Researcher: The target is a CGNR zinc finger domain-containing protein, and the binder is a 93-residue helical miniprotein.

Target: MSALPSHLELVQGVVLPKPVGADPVLDFLNTRSEWTGRGPARSEWLTSFETLVIWSGYVGLLSDAGVFRLIEQAAGRPTDAARRFEAALEFRADLYDVLTDTSATSSFDAVQRVIARAAGHRRLLPLPTLHGLAATWDLPEDLNLPLDQLALLSADLLTGPSRTHVRECPGDGCGWLFLDPRGRRRWCSMATCGNRAKVRAHAARTKADPAQ

Starting binder: DYDEVLEKAYEIYRYYRREAARSDDPEVQEAFRLLDRAYQKFDAFMRRAARSGSIDPLAFDSYVTLFRYAAFRFQDVAGPSDEVLDLILFFAQ

Where do they meet?

Modeller: The binder's second and third helices cover the target's hydrophobic I54, V67, F68 and I71, bordered by acidic E50, D64 and E72 and a loop at Q12 and G13. Every structure and binding outcome here is computed; none is measured.

Researcher: Imagine a candidate carrying the mutations A59M, Y69M and F72T. How would its affinity compare?

Modeller: Much lower in prediction, with no reliable pose. Binder A59 only grazes the target, but Y69 covers its hydrophobic patch and F72 its loop. Losing both rings may be costly, though no mutation is isolated.

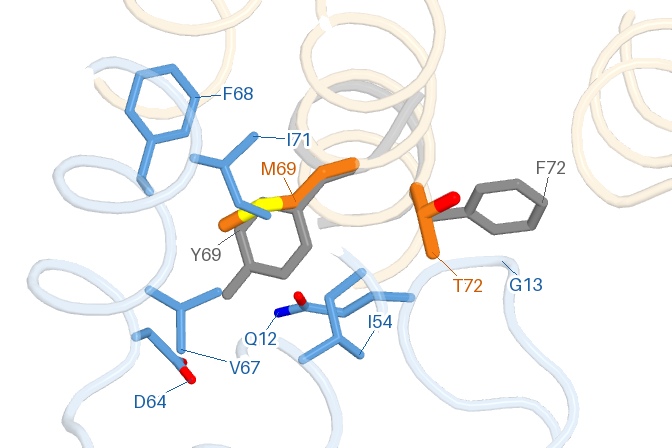
Y69M and F72T near target Q12, I54 and F68, with old side chains gray, new ones orange and target residues blue. Dashes in these pictures mark polar contacts in a single prediction; only those that persist from model to model count as bonds in the text.

Researcher: How would you classify binding with A59I, Y69F and R73H?

Modeller: Sharply decreased, the model says, and no placement is convincing. Binder R73 forms a salt bridge with target D64, which shorter, mostly neutral histidine would struggle to keep. The other mutations could also contribute.

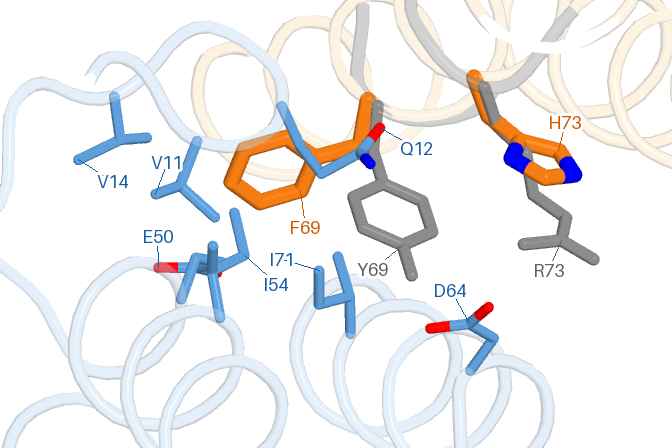
Y69F and R73H overlaid on the earlier pose, near target Q12, I54 and D64.

Researcher: If Y69F were the only difference, would binding stay the same?

Modeller: No, it is predicted to increase, making this the running best. The ring keeps target Q12, I54, V67 and F68 and adds D64, although binder R73 and D76 lose hydrogen bonds to Q12. This largely greasy patch probably prefers a ring without a hydroxyl. The previous setback therefore seems to involve A59I or R73H.

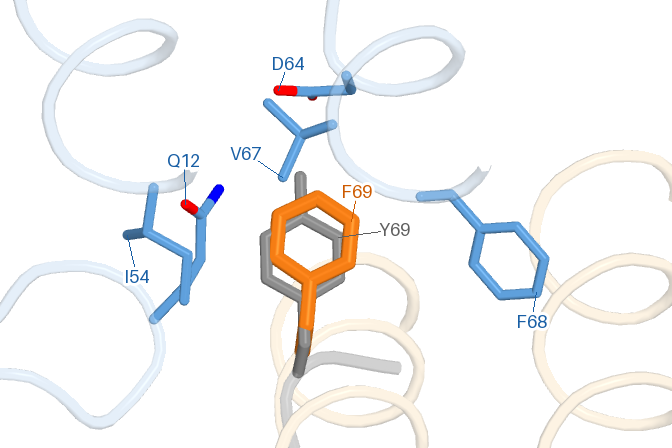
Y69F among target Q12, I54, D64, V67 and F68.

Researcher: Does L66F tighten or loosen the modelled complex?

Modeller: It loosens it greatly, leaving the pose uncertain. Binder L66 nestles against target F68, I71 and E72, where a rigid ring may not fit.

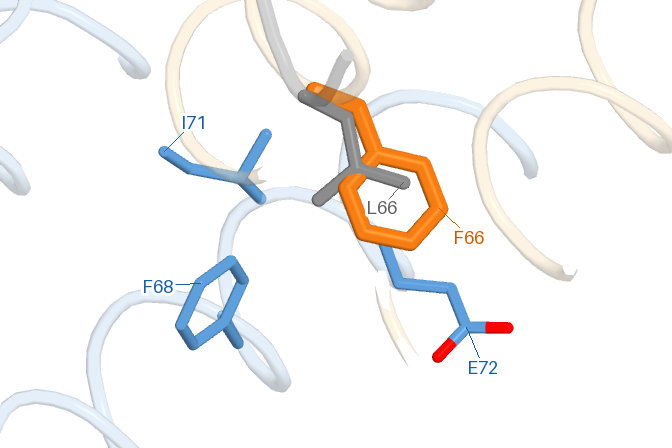
L66F beside target F68, I71 and E72.

Researcher: Are Y63F, F72N and D76N together deleterious?

Modeller: Yes, predicted binding is weaker. Binder position 63 still touches target A75, and 76 still just brushes Q12. N72 keeps target Q12 but loses G13, so reduced loop coverage is a plausible cause, even though binder R73 regains its backbone hydrogen bond to Q12.

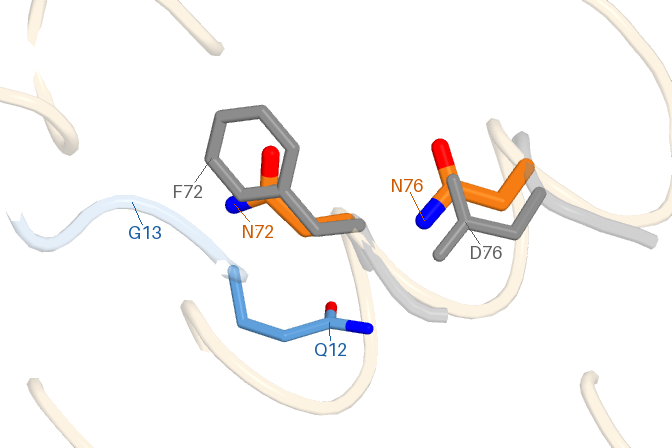
F72N and D76N near target Q12 and G13.

Researcher: Which way do L34V, R37Y and A59I push binding?

Modeller: Steeply downward in the model, with no dependable pose. Binder L34 and R37 both lean on target F68, and R37 pairs with E72. Valine has less reach and tyrosine no charge, but their effects cannot be separated from A59I.

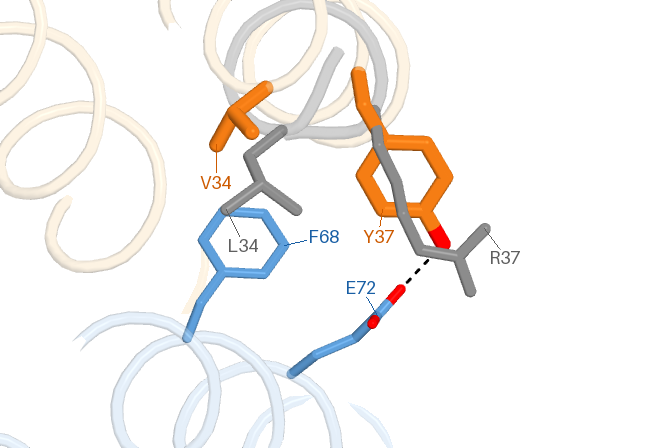
R37Y and L34V beside target F68 and E72.

Researcher: Picture the running best with only L66P. How does affinity compare?

Modeller: Predicted affinity is far lower, and the binder finds no clear placement. Proline probably disrupts the third helix while giving up leucine's fit against target F68, I71 and E72.

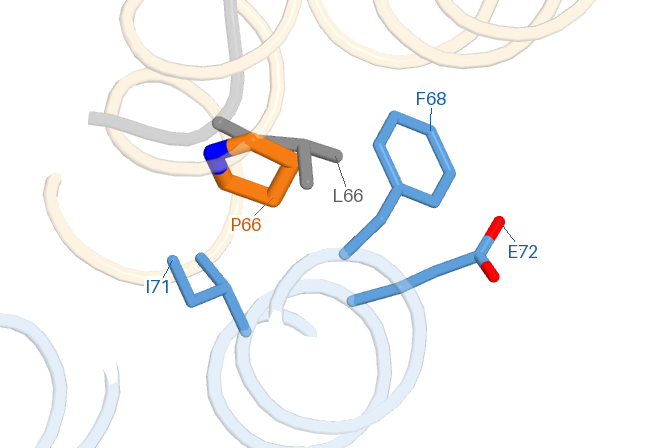
L66P overlaid on the earlier pose, near target F68, I71 and E72.

Researcher: Is binding increased, decreased or unchanged with R37K, T65A and L89F?

Modeller: Increased, by prediction, and all three carry forward into the running best. Binder K37 keeps target F68 and the E72 salt bridge, while binder A65 still touches target E50. On the fourth helix, F89 reaches target M1 and L10, where leucine had no lasting contact. That added hydrophobic contact may help, but the credit belongs to the set.

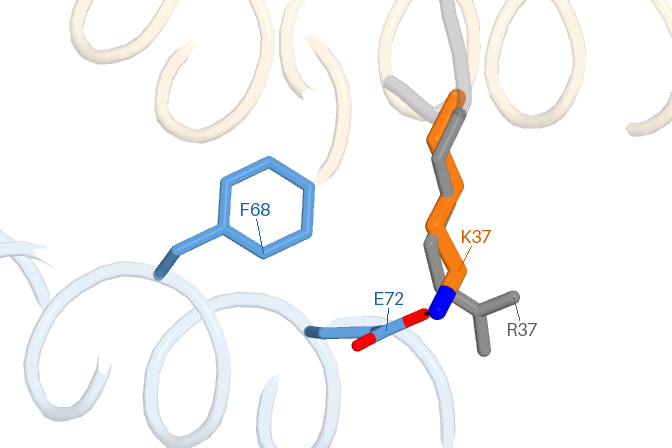
R37K beside target F68 and E72.

Researcher: Would binding hold steady with L34Y, K37R and Y63A?

Modeller: No, a large drop is predicted. Binder Y34 keeps target F68 and adds target A65, and R37 retains the E72 salt bridge. Binder A63 now scarcely reaches target A75. That loss may matter, though the contacts hardly explain so large a fall.

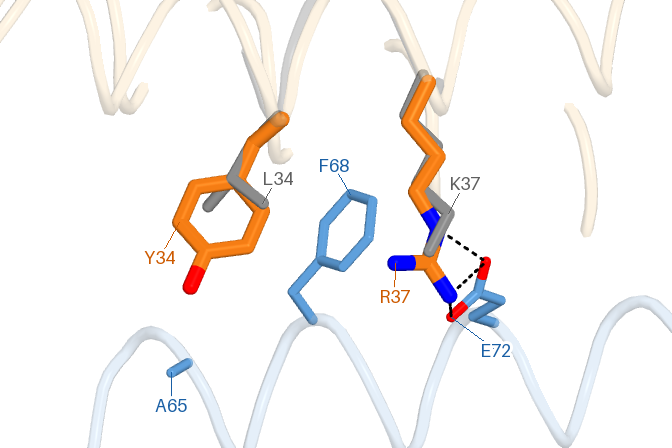
K37R and L34Y near target A65, F68 and E72.

Researcher: Do L34R, S62K and A92H tighten or loosen the complex?

Modeller: They loosen the modelled complex severely, and no pose is trustworthy. Binder L34 meets target F68, S62 hydrogen-bonds to target E50, and A92 rests on target G13. Each replacement is bulkier, so crowding is possible.

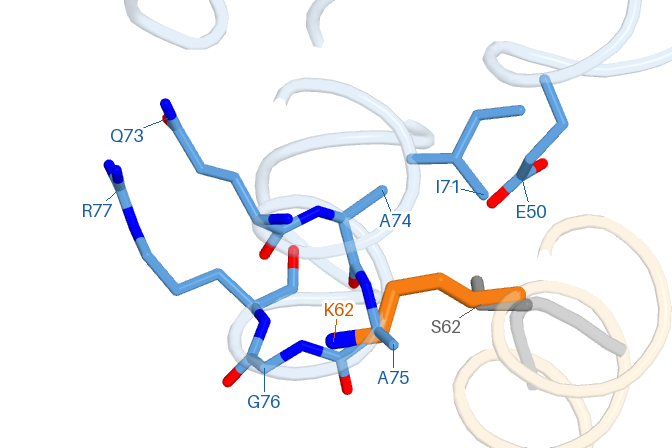
S62K overlaid on the earlier pose, near target E50, I71 and A75.

Researcher: Is the combination L34Y, K37F and R68Q harmful?

Modeller: Yes, strongly so in prediction, with no settled placement. Phenylalanine cannot replace binder K37's salt bridge to target E72. The candidate also alters binder L34, against target F68, and binder R68, against target G13, so the cause is unresolved.

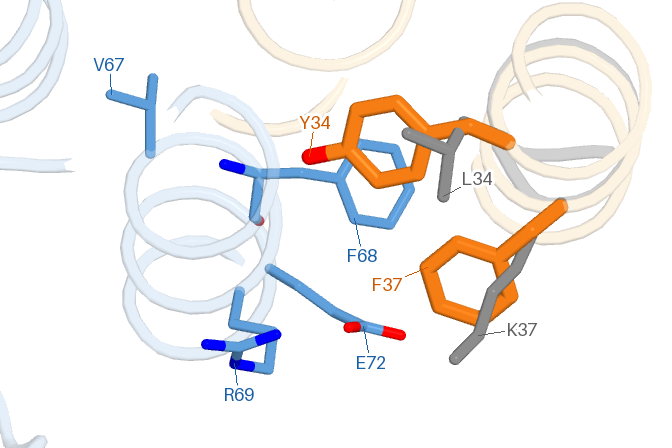
K37F and L34Y overlaid on the earlier pose, near target F68 and E72.

Researcher: In which direction does S62K alone move binding?

Modeller: Far downward, as computed. Binder S62 touches target A75 and hydrogen-bonds to E50, whereas lysine holds no stable contact. The pose shifts, and binder R68 and Q93 lose target G13 while F89 loses L10. Despite the nearby acid, this spot seems to need something small. This mutation could also account for the earlier triple containing it.

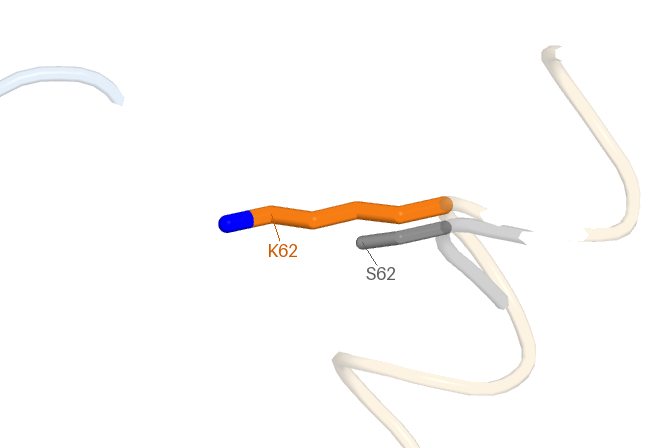
S62K with the old binder overlaid on the new pose, and no target residue close enough to draw.

Researcher: What affinity would you expect with just D76Y?

Modeller: Roughly the same in prediction, so it is not kept. Binder D76 only skims target Q12, and tyrosine makes no consistent contact. This peripheral position apparently contributes little.

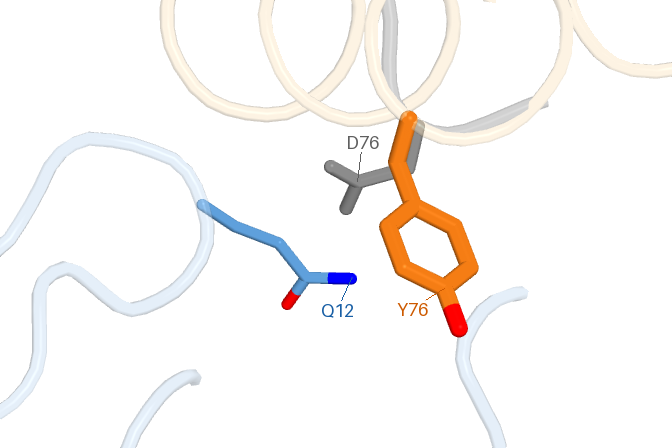
D76Y near target Q12.

Researcher: How would you class L34V, L58V and F69H?

Modeller: Predicted binding is greatly decreased, with the pose in doubt. The valines shorten binder side chains that meet target F68 and P78, and histidine brings polarity to the patch around target I54 and V67. Any of these could hurt.

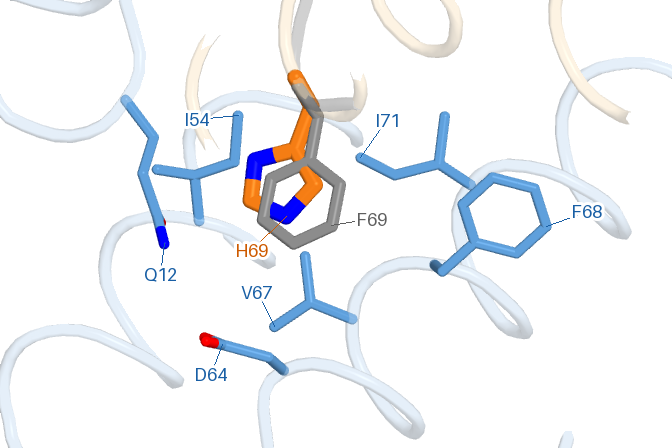
F69H overlaid on the earlier pose, near target I54, V67 and F68.

Researcher: Would L66Y, F69I and A92E leave binding as it is?

Modeller: No, it falls heavily in the model, without a credible pose. Tyrosine at binder 66 may crowd target F68 and I71, as suspected for phenylalanine. The candidate also removes the central ring and puts a charge beside target G13, so the blame is unclear.

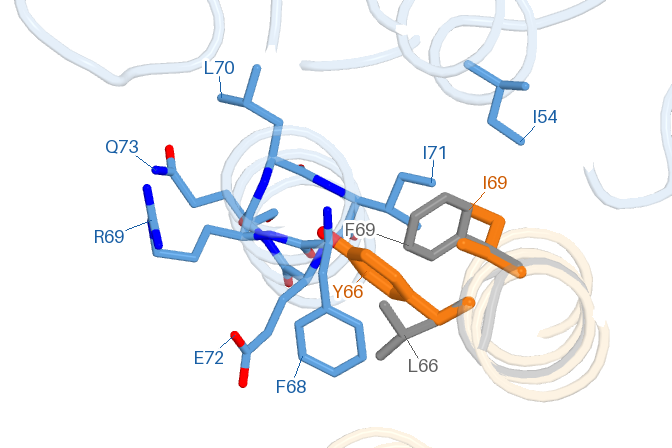
F69I and L66Y overlaid on the earlier pose, near target I54, F68 and I71.

Researcher: Is the modelled complex tighter or looser with L58E, F69Y and F72N?

Modeller: Much looser, and differently arranged. Binder position 58 leaves target P78 for R185, W187, S189 and M190, hydrogen-bonding to the backbone there, while Y69 and N72 have no persistent contacts. These new interactions apparently cannot make up for the original patch.

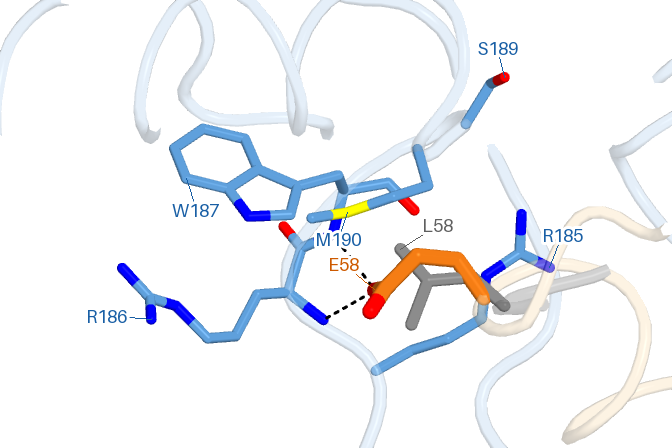
L58E with the old binder overlaid on the new pose, near target R185, W187 and M190.

Researcher: Are S62P, A65Y and A70E deleterious?

Modeller: Yes, markedly so in prediction, and no pose is secure. Proline removes binder S62's hydroxyl bond to target E50 and may distort the helix, while tyrosine adds bulk beside that acid. Glutamate places a charge where binder A70 grazes target F68. Their separate effects are unknown.

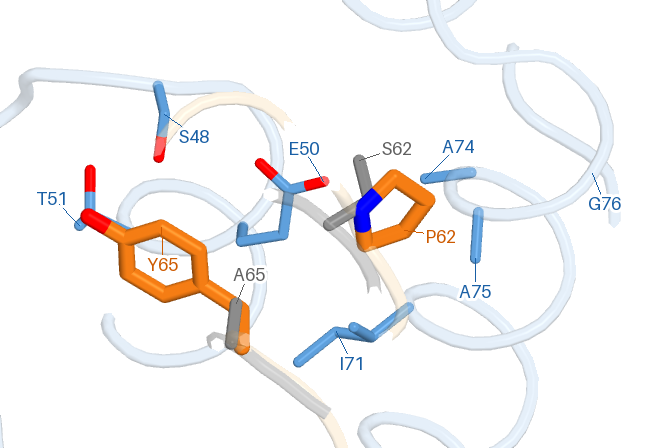
A65Y and S62P overlaid on the earlier pose, near target E50, I71 and A75.

Researcher: Which design is best overall?

Modeller: The one carrying R37K, T65A, Y69F and L89F. It is predicted to bind far better than the start, with a confidently modelled interface.

Final binder: DYDEVLEKAYEIYRYYRREAARSDDPEVQEAFRLLDKAYQKFDAFMRRAARSGSIDPLAFDSYVALFRFAAFRFQDVAGPSDEVLDLIFFFAQ

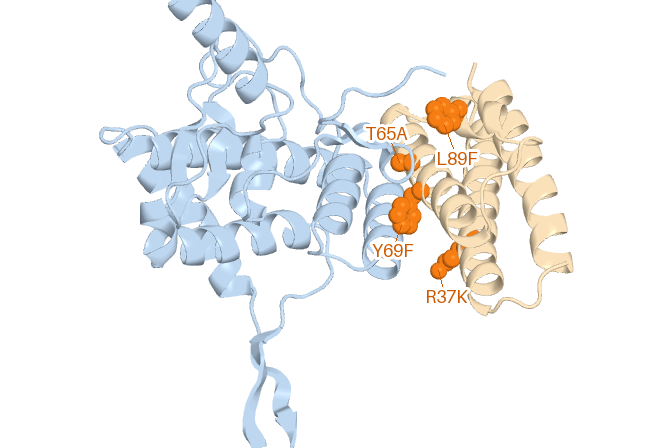
The final complex, with the target pale blue, the binder pale orange and the mutated side chains as orange spheres.

Researcher: What does this target want from a binder?

Modeller: The predictions favor phenylalanine at binder 69 over the target's hydrophobic patch, leucine at 66 against target F68 and I71, and a small serine at 62 beside target E50. Those preferences have single-mutation support.

Less certainly, they favor positive binder residues at 37 and 41 for target E72 and at 73 for target D64, with leucines at 34 and 58 for target F68 and P78. Binder rings at 63, 72 and 89 cover target A75, the Q12 loop, and M1 with L10, while alanines suit binder 65 and 92.

They disfavor rings or proline at binder 66 and lysine at 62, and combinations that strip interface rings or salt bridges fare poorly.